Researcher: The target is the PCI domain of COP9 signalosome complex subunit 7 from Schizosaccharomyces pombe: MEEKISQAIDDPNVFCFQELWIECQEVQKSQPIDSAVLRTLEIFCRGDIRDASSEWNELRFKKLRLLTLIDLANRHVGSSVSFETILVHLQLDRLPPSDPTFTVEYYIMQAMMNQILVGKINAKTQTLHVSWALE

The starting binder is an antibody Fv: VH: QVQLVQSGAEVKKPGSSVKVSCKASGGTFNNYTTSWVRQAPGQGLEYLGYILSMSGSARYNQKFKGRVTITADKSTSTAYMELSSLRSEDTAVYYCARAGLESDPGPTMQYWGQGTMVTVSS VL: DVVMTQSPLSLPVTLGQPASISCRSSQSLLHPEGITLLYWFQQRPGQSPRRLIYKVSNRDSGVPDRFSGSGSGTDFTLKISRVEAEDVGVYYCMQASYDPTTFGQGTKLEIK

This is the structural model for those sequences.
């Protein structure tokens, strides 16, 4: 079970964790699951970047930021959200600004490429218009 | 395979401007970032800034603020760097560099153009 | 600006022997989430720079395993376990942990 959890979290194509969470709750009744592994799955299932562990690798931080963006985008379907709101919500404002991988645009593009967000960027107003988001 | 092809060498007078182009071709191309770096003859590398082609957002080394403008044309996969109010000390080879592809967290400056020599004659 | 200081500036090496290049930053490159944006580039004579190592120790695809990067905080090292003729050129470290991105002054590797 613990290996299955880690494989799902680290799979670049997996963004939904609810079924795995439910499965783990049933397995836990008969088999112990390491509490740190289970906590990590809980964060990816129902948490956001504010719950991240300092011990995670960069890919796990990236995925959780993508999920955090999607959660925010779902609150704005049919409307727009500012880049400043996204920046703060994803906790990108505390990361190196000279690296393009720590930008709002990077995360929007990654979400669109993974087909978990549909929207348009307005560069003049620095906003994202959300048409659809996963979940 | 991604290739970055830059515009040809230029000779400019002090006080004028130069605009260098950088076109990406080949491979599966995603138009993420283009960074600009220069190298004066016999000297090291100096960072100018980058642009995110998707949004048109650019970030500049403050040393060059007001003189450097970085733009992109997403439809042609081309980025541009324009340096104004040229001085003799701006004589350098100007390079473009791009981040890696989308599925990798893609660290900066993985692919480099061939360089564009800009000579500012006194 | 963060100053990146390389040592040595000139490095003559016998073929087949190891080489080591030091890069020191004027302040710690550690950022939140354990991020250290320290890079190594190789510039062969007459060529554009080529990235070798990203984020301290990660080799780019196609870079021979004789190249390795290490270090933390302010002190970083590029090692070549066995120098080959094709390794001739100038090696630069670069930091992107602080704005603006800055490069070291370069280390010229030559064959004795």
């Amino acid at each position: 079970m613990e290996e299955k959890i880690s494989q799902a979290i680290d799979d670049p194509n997996v963004f939904c964790f609810q079924e795995l969470w439910i499965e783990c709750q049933e397995v836990q009744k008969s088999q112990p699951i390491d509490s740190a592994v289970l906590r990590t799955l809980e964060i990816f299932c129902r948490g956001d970047i504010r719950d991240a562990s300092s011990e995670w690798n960069e890919l796990r931080f990236k995925k959780l930021r993508l999920l955090t963006l999607i959660d925010l985008a779902n609150r704005h379907v049919g409307s727009s959200v500012s880049f400043e709101t996204i920046l703060v919500h994803l906790q990108l404002d505390r990361l190196p600004p000279s690296d393009p991988t720590f930008t709002v645009e990077y995360y929007i593009m990654q979400a669109m490429m993974n087909q978990i967000l549909v929207g348009k960027i307005n560069a003049k107003t620095q906003t994202l218009h959300v048409s659809w988001a996963l979940e | 395979q991604v290739q970055l092809v830059q515009s040809g060498a230029e000779v400019k007078k002090p006080g004028s401007s130069v605009k260098v182009s950088c076109k990406a071709s080949g491979g599966t191309f995603n138009n993420y970032t283009t960074s600009w770096v220069r190298q004066a003859p016999g000297q090291g590398l100096e960072y100018l800034g980058y642009i995110l082609s998707m949004s048109g957002s650019a970030r500049y080394n403050q040393k060059f603020k007001g003189r450097v403008t970085i733009t992109a044309d997403k439809s042609t996969s081309t980025a541009y760097m324009e340096l104004s109010s040229l001085r003799s000390e701006d004589t350098a080879v100007y390079y473009c560099a791009r981040a890696g592809l989308e599925s990798d967290p893609g660290p900066t400056m993985q692919y480099w153009g061939q360089g564009t020599m800009v000579t500012v004659s006194s | 600006d963060v100053v990146m200081t390389q040592s040595p500036l000139s490095l003559p090496v016998t073929l087949g022997q190891p080489a080591s290049i030091s890069c020191r930053s004027s302040q710690s490159l550690l950022h939140p989430e354990g991020i250290t944006l320290l890079y190594w580039f190789q510039q062969r004579p007459g060529q554009s720079p080529r990235r070798l190592i990203y984020k301290v120790s990660n080799r780019d695809s196609g870079v021979p395993d004789r190249f390795s990067g290490s270090g933390s905080g302010t002190d970083f090292t590029l090692k070549i376990s066995r120098v080959e003729a094709e390794d001739v050129g100038v090696y630069y470290c670069m930091q992107a942990s602080y704005d603006p991105t800055t490069f070291g002054q370069g280390t010229k590797l030559e064959i004795k």

How does it sit?

Modeller: All structures and outcomes here come from computation, not from measurement. Numbering is sequential along each chain; HC and LC mark the binder's heavy and light chains, and unmarked residues are the target's.

Both chains gather around the target loop from L95 to T103. HC Y50 and HC R59 hydrogen-bond to its backbone, while LC H31, LC I35 and LC L37 rest against its side chains. On nearby helices, HC S55 and HC S57 hydrogen-bond to E105, HC M54 meets M109, and salt bridges join LC E33 to R65 and LC K55 to E58.

Researcher: Take HC Y50->W + LC K55->R. The tyrosine bonds to the P97 backbone and touches S98 and P100; the lysine pairs with E58. Is predicted binding preserved?

Modeller: No, it's greatly reduced. The mutant has no reliable modelled placement, so contacts cannot explain the loss or separate the substitutions.

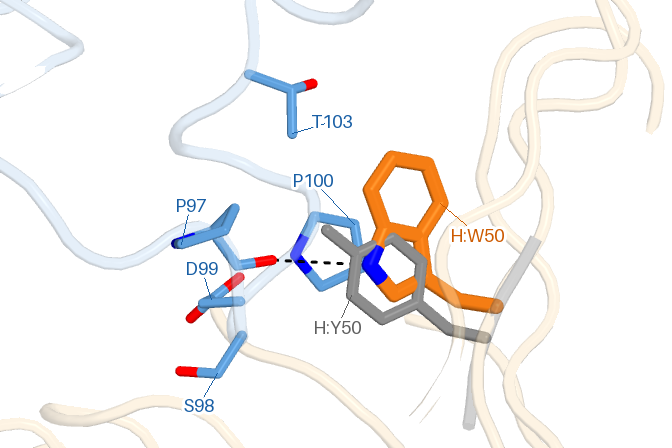
HC Y50->W near P97, S98 and P100, with the old side chain gray, the new one orange and target residues blue. Here and below, any dashes link polar atoms that lie close in one sampled model; the description keeps to bonds found in a majority of the models.

Researcher: HC T33 lies against P100, and HC P107 has no lasting contact. With HC T33->V + HC P107->T, would the binder be expected to hold on more firmly?

Modeller: No, about as firmly as before, so the parent stays. Valine keeps the P100 contact, and threonine hydrogen-bonds to D99 and touches T101. That bond may only repay the cost of displacing water.

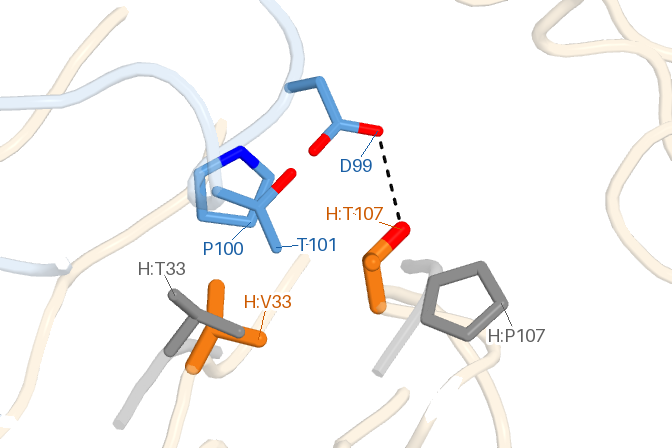
HC P107->T and HC T33->V beside D99, P100 and T101.

Researcher: HC R59 bonds to the P97 backbone, HC P105 grazes K62, T101 and Y106, and LC T101 grazes S98. Does HC R59->W + HC P105->W + LC T101->N hold on as well as the parent?

Modeller: No, it's predicted to hold on less well. HC W59 touches P97 without the bond, HC W105 covers Y106, M109 and Q110, and LC N101 bonds to S98. Other contacts with M113 and S98 disappear, so the added bulk may disturb the surrounding fit.

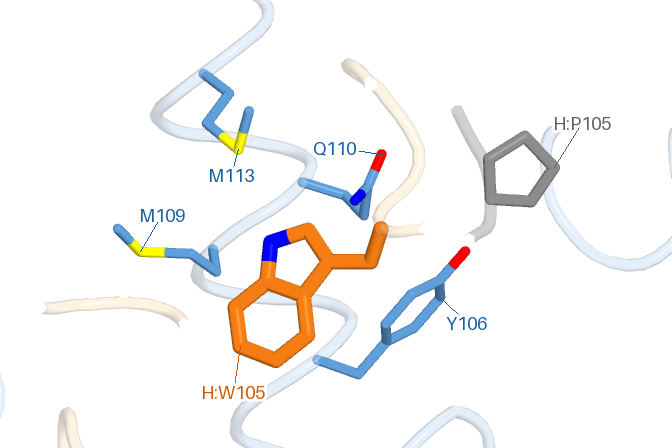
HC P105->W near Y106, M109 and Q110, with the old binder overlaid on the new pose.

Researcher: LC P32 brushes L95, and LC I35 rests on F102. Is predicted binding preserved in LC P32->T + LC I35->Y?

Modeller: Preserved and improved, making this the parent. Tyrosine reaches both E58 and F102, while threonine has no stable contact. Either wider coverage or a loop freed from proline could be responsible.

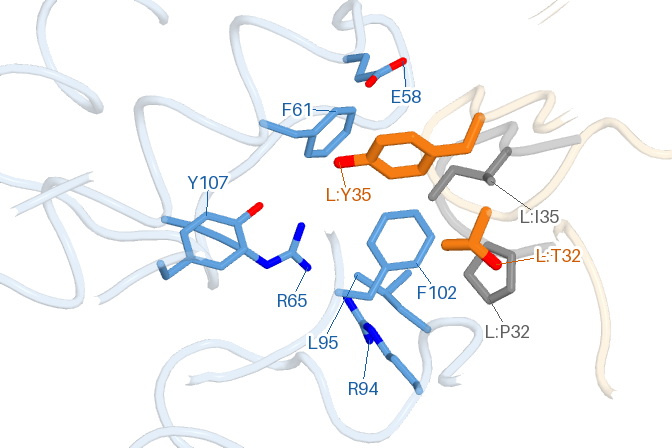
LC I35->Y and LC P32->T with E58, L95 and F102.

Researcher: HC T33->V + LC Y35->I + LC T101->P replaces that tyrosine and the threonines beside P100 and S98. Would the modelled hold be firmer?

Modeller: Yes, slightly firmer, and all three carry forward. Valine stays on P100, isoleucine touches P96 and F102, and proline settles against S98. LC L37 also gains P96, suggesting a closer fit around the target loop.

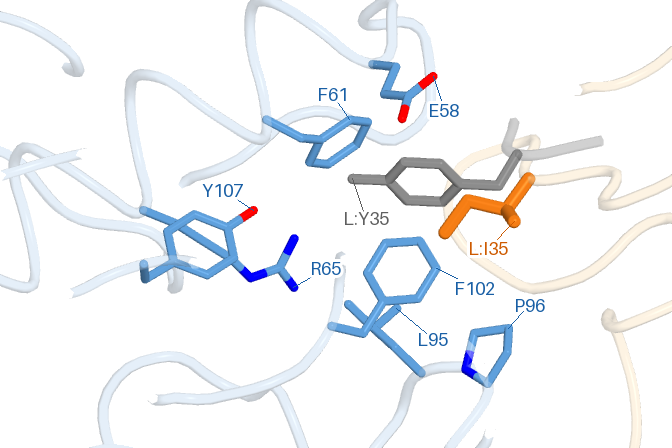
LC Y35->I near E58, P96 and F102.

Researcher: HC R59 bonds to P97, HC D104 touches K62, and LC H31 lies on L95 and P96. Does HC R59->E + HC D104->R + LC H31->M still hold on as well?

Modeller: Yes, about as well in the prediction, and the parent stays. Glutamate touches P97 without bonding, arginine has no regular partner, and methionine keeps P96. New hydrogen bonds elsewhere, to Q110 and S98, may offset the losses.

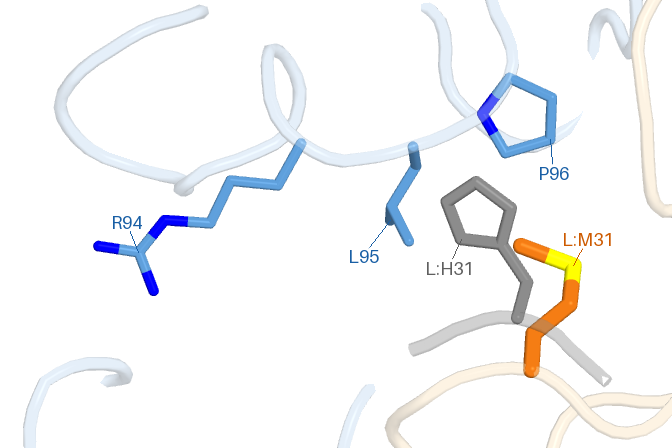
LC H31->M beside R94, L95 and P96.

Researcher: HC G56 has no stable contact, while HC P107 now rests on P100, T101 and Y106. Is predicted binding preserved in HC G56->D + HC P107->T?

Modeller: Preserved and slightly improved, so this becomes the parent. Aspartate only brushes A123, and threonine skims D99, P100, T101 and Y106. These contacts don't explain the gain.

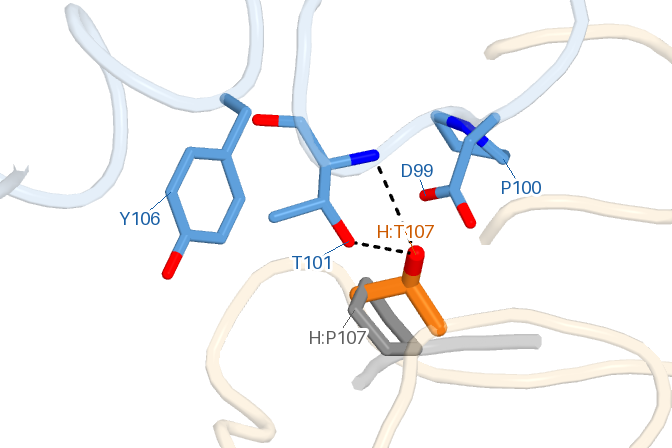
HC P107->T among D99, P100, T101 and Y106.

Researcher: HC G100 has no regular partner, and HC E102 leans on M113. Would HC G100->S + HC E102->G be expected to hold on more firmly?

Modeller: No, less firmly. Serine adds no contact, and glycine merely grazes Q110. Losing a side chain on M113 may matter, as may moving a flexible glycine within the binder loop.

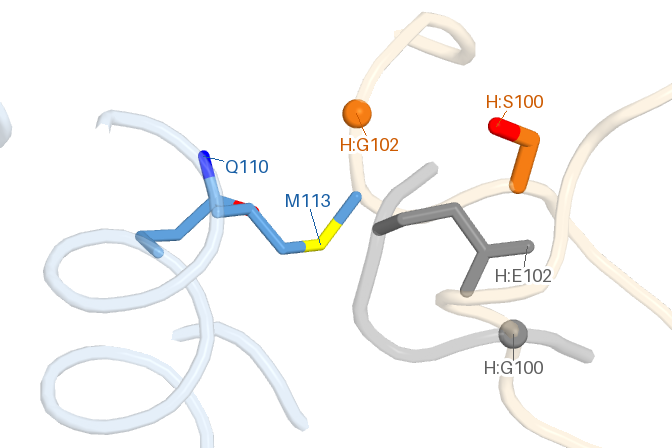
HC E102->G and HC G100->S with Q110 and M113.

Researcher: HC E102->W + HC T107->Y changes that same glutamate and the threonine skimming the target loop. Does it hold on as well as before?

Modeller: No, its predicted hold is much weaker. Tryptophan spreads over Y106, M109, Q110 and M113, and tyrosine meets K62, P100 and T101. However, HC L52, HC M54 and HC S55 lose T103, I121 and F83 respectively, so making room for the rings may compromise existing packing.

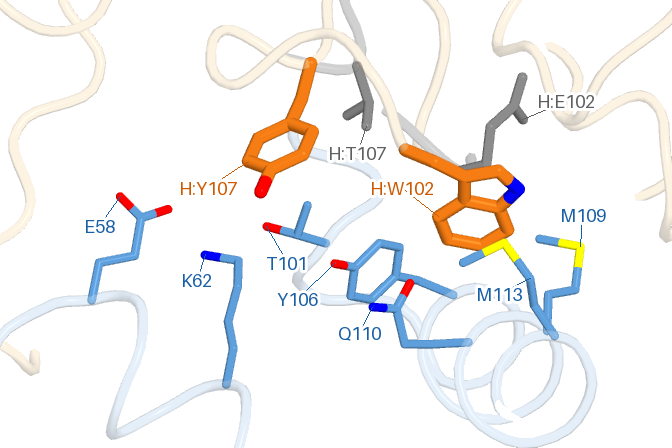
HC T107->Y and HC E102->W near K62, T101, M109 and M113.

Researcher: HC T34 has no lasting contact; LC T32 now bonds to the R94 backbone and touches L95. Is predicted binding preserved in HC T34->D + LC T32->I?

Modeller: Yes, essentially preserved, though neither is kept. Aspartate finds no partner, and isoleucine lies against R94 and L95, perhaps making up for the hydrogen bond with nonpolar contact.

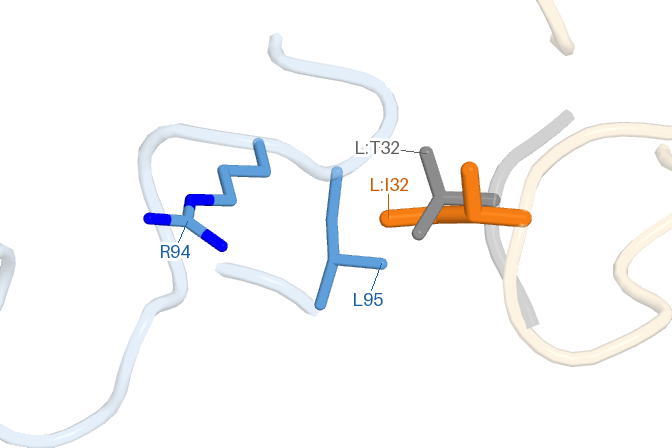
LC T32->I beside R94 and L95.

Researcher: HC D104 now forms a salt bridge with K62 and bonds to Y106, while HC T107 and HC T108 skim D99 and P100. Would HC D104->Y + HC T107->E + HC T108->P hold on more firmly?

Modeller: No, less firmly, by prediction. Tyrosine bonds to the L59 and K63 backbones, and proline meets P100, but glutamate sits near the negative E58 and D99. Repulsion is a plausible cause, and the lost salt bridge may contribute, although an earlier mutant tolerates arginine there.

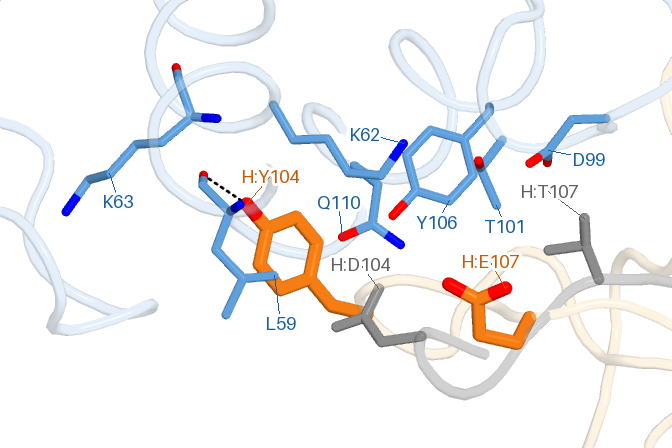
HC D104->Y and HC T107->E near L59, K62, K63 and D99.

Researcher: HC V33 rests on P100, which HC T107 only brushes. Does HC V33->S + HC T107->Y still hold on as well?

Modeller: Yes, about as well as modelled, leaving the parent unchanged. Serine keeps P100, and tyrosine only grazes the loop. Since tyrosine is tolerated here, HC E102->W looks the likelier source of the earlier large loss.

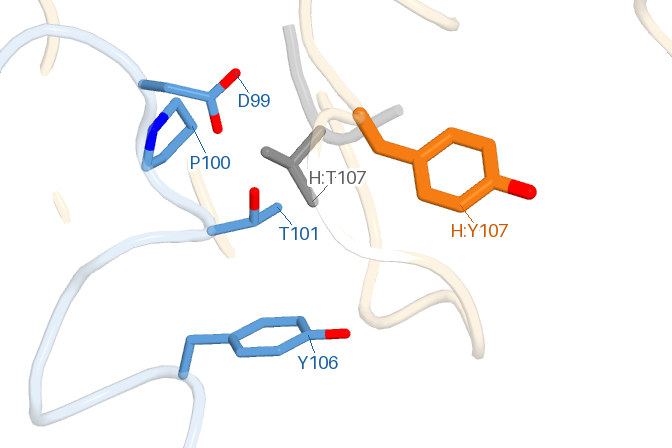
HC T107->Y with D99, P100, T101 and Y106.

Researcher: HC T107->V + LC L37->H changes that lightly touching threonine and a leucine nestled against P96, D99 and F102. Is predicted binding preserved?

Modeller: No, it's sharply reduced. Valine has no lasting contact, and histidine bonds to D99 but gives up the leucine's packing. HC position 107 accepts several side chains, so the likelier problem is a polar ring replacing leucine beside P96 and F102.

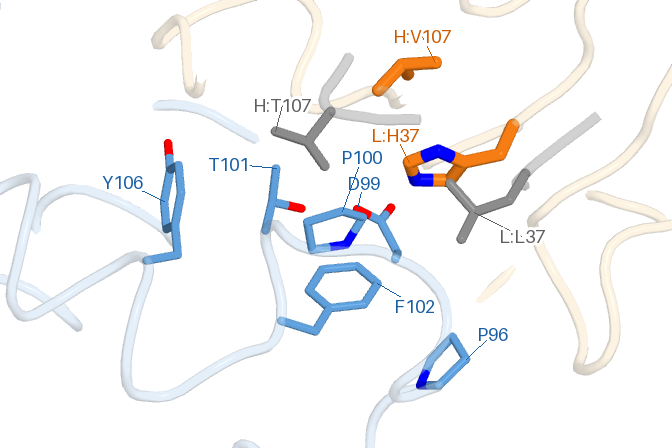
LC L37->H and HC T107->V near P96, D99 and F102.

Researcher: HC S103 has no regular partner, and LC H31 covers L95 and P96. With HC S103->E + LC H31->S, would the computed hold be firmer?

Modeller: No, far less firm. Glutamate reaches P12, serine loses both contacts, and HC S57 loses its bonds to E105 and Q126. Serine may be too short to support the target loop, though the glutamate could also disturb the fit.

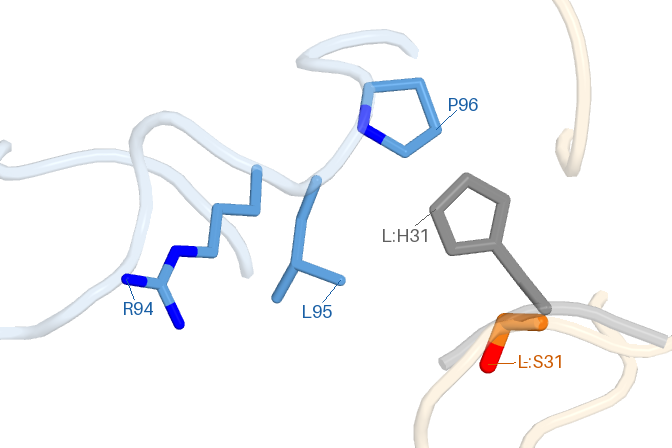
LC H31->S with R94, L95 and P96.

Researcher: HC Y50 touches S98, while LC E33 rests on F61 and pairs with R65. Does HC Y50->L + LC E33->I hold on as well as the parent?

Modeller: No, it's expected to hold on far less well. Leucine keeps S98 and isoleucine keeps F61, but the salt bridge goes, along with hydrogen bonds from HC S57 and HC R59. The missing charge, the missing ring or both could account for it.

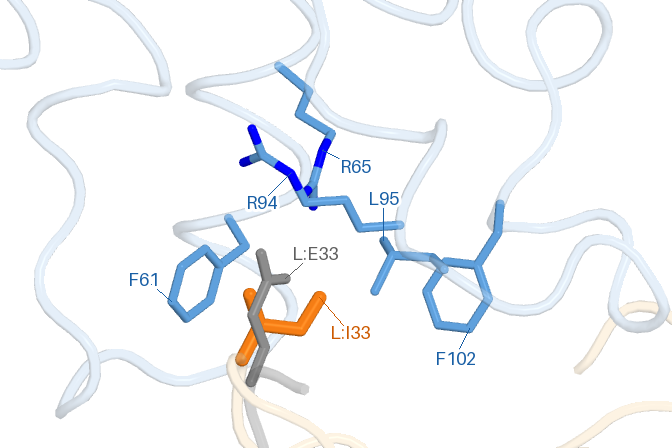
LC E33->I near F61 and R65.

Researcher: HC S57 bonds to E105 and Q126, LC T32 bonds to R94, and LC P101 lies on S98. Is predicted binding preserved in HC S57->T + LC T32->I + LC P101->T?

Modeller: No, it's reduced. HC T57 keeps only the E105 bond, LC I32 touches R94 and L95, and LC T101 scarcely reaches S98. That isoleucine is tolerated in another mutant, which points toward the other two substitutions.

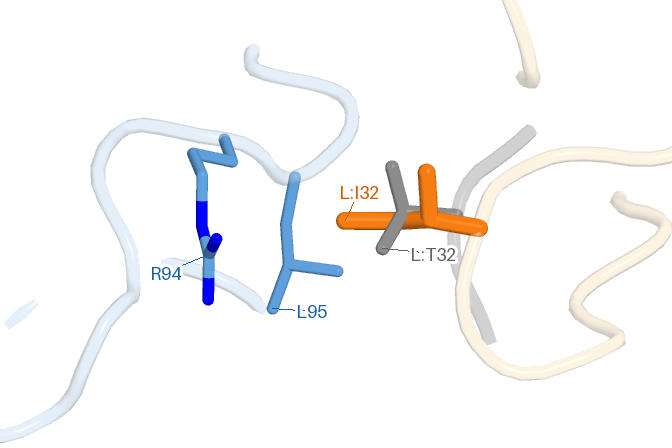
LC T32->I alongside R94 and L95.

Researcher: HC N31 touches M109, and LC H31 sits on L95 and P96. Would HC N31->M + LC H31->V be predicted to hold on more firmly?

Modeller: No, much less firmly. Methionine keeps M109, valine keeps only P96, and LC K55 ends up near the similarly charged K62. The tolerated LC M31 also keeps only P96, so losing L95 is an insufficient explanation. Side-chain length may matter, since serine and valine both accompany large losses.

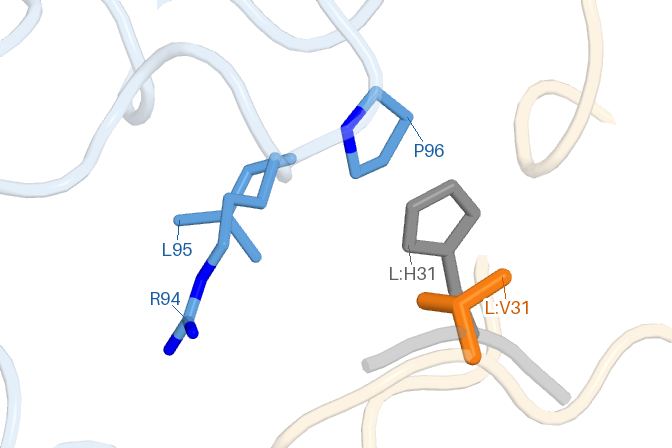
LC H31->V beside R94, L95 and P96.

Researcher: HC T34 has no stable contact, HC L52 meets T103 and E105, and LC P101 meets S98. Does HC T34->D + HC L52->F + LC P101->V still hold on as well?

Modeller: No, the modelled hold is weaker. Aspartate remains unpartnered, valine just brushes S98, and phenylalanine adds P100, Y106 and M109. The binder shifts and HC S55 loses its E105 bond, possibly because the ring needs more room.

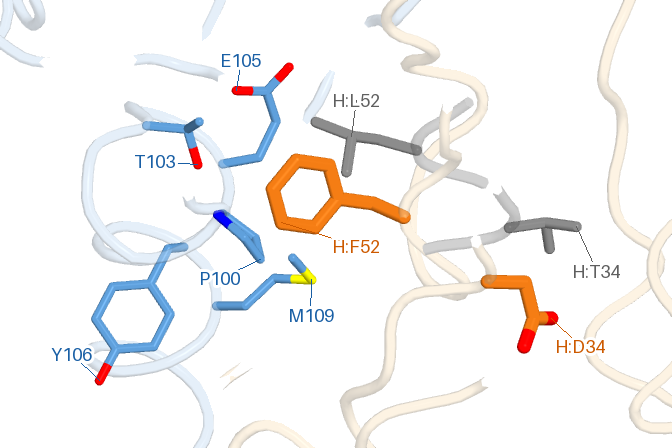
HC L52->F and HC T34->D with P100, T103, E105, Y106 and M109.

Researcher: HC S103 lacks a regular partner, and HC T107 skims D99 and its neighbours. Is predicted binding preserved in HC S103->L + HC T107->D?

Modeller: No, it's reduced. Leucine gains Y106 and M109, aspartate only grazes T101, and hydrogen bonds elsewhere to P97 and D99 disappear. An acidic side chain may again be unwelcome near D99, though its effect isn't isolated.

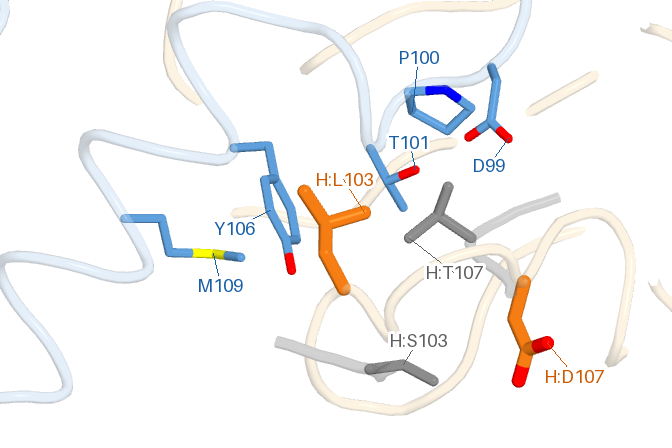
HC S103->L and HC T107->D near D99, T101, Y106 and M109.

Researcher: Which design comes out best overall?

Modeller: The parent carrying HC T33->V + HC G56->D + HC P107->T + LC P32->T + LC T101->P, which is predicted to bind far better than the start: VH: QVQLVQSGAEVKKPGSSVKVSCKASGGTFNNYVTSWVRQAPGQGLEYLGYILSMSDSARYNQKFKGRVTITADKSTSTAYMELSSLRSEDTAVYYCARAGLESDPGTTMQYWGQGTMVTVSS VL: DVVMTQSPLSLPVTLGQPASISCRSSQSLLHTEGITLLYWFQQRPGQSPRRLIYKVSNRDSGVPDRFSGSGSGTDFTLKISRVEAEDVGVYYCMQASYDPPTFGQGTKLEIK

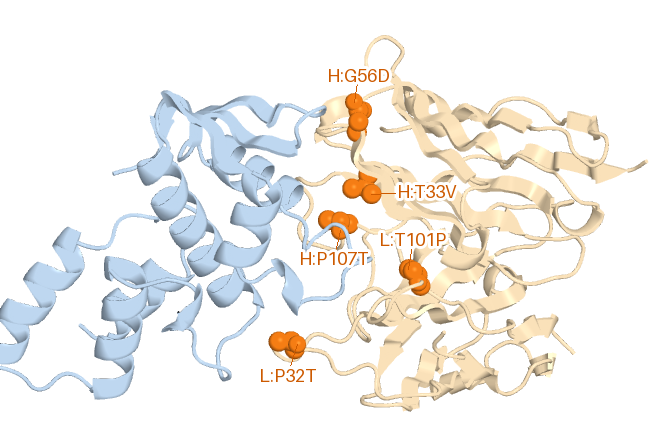
The final complex, with the target pale blue, the binder pale orange and side chains that differ from the start as orange spheres.

Researcher: What does this target want from a binder?

Modeller: The predictions favor close packing around its proline-rich loop: leucine at LC 37, histidine or methionine at LC 31, isoleucine or tyrosine at LC 35, proline at LC 101 and tyrosine at HC 50. Around E105, they favor small hydrogen-bonding serines at HC 55 and HC 57, beside the nonpolar HC L52 and HC M54. They also favor keeping HC E102 against M113, and opposite charges facing R65 and E58, supplied by LC E33 and LC K55.

HC 33 and LC 32 are more forgiving. The predictions disfavor acids at HC 107, short side chains at LC 31, histidine at LC 37, and large rings at HC 52 or HC 102 that add contacts while displacing others. Because every mutant combines substitutions, these preferences for individual positions remain inferences.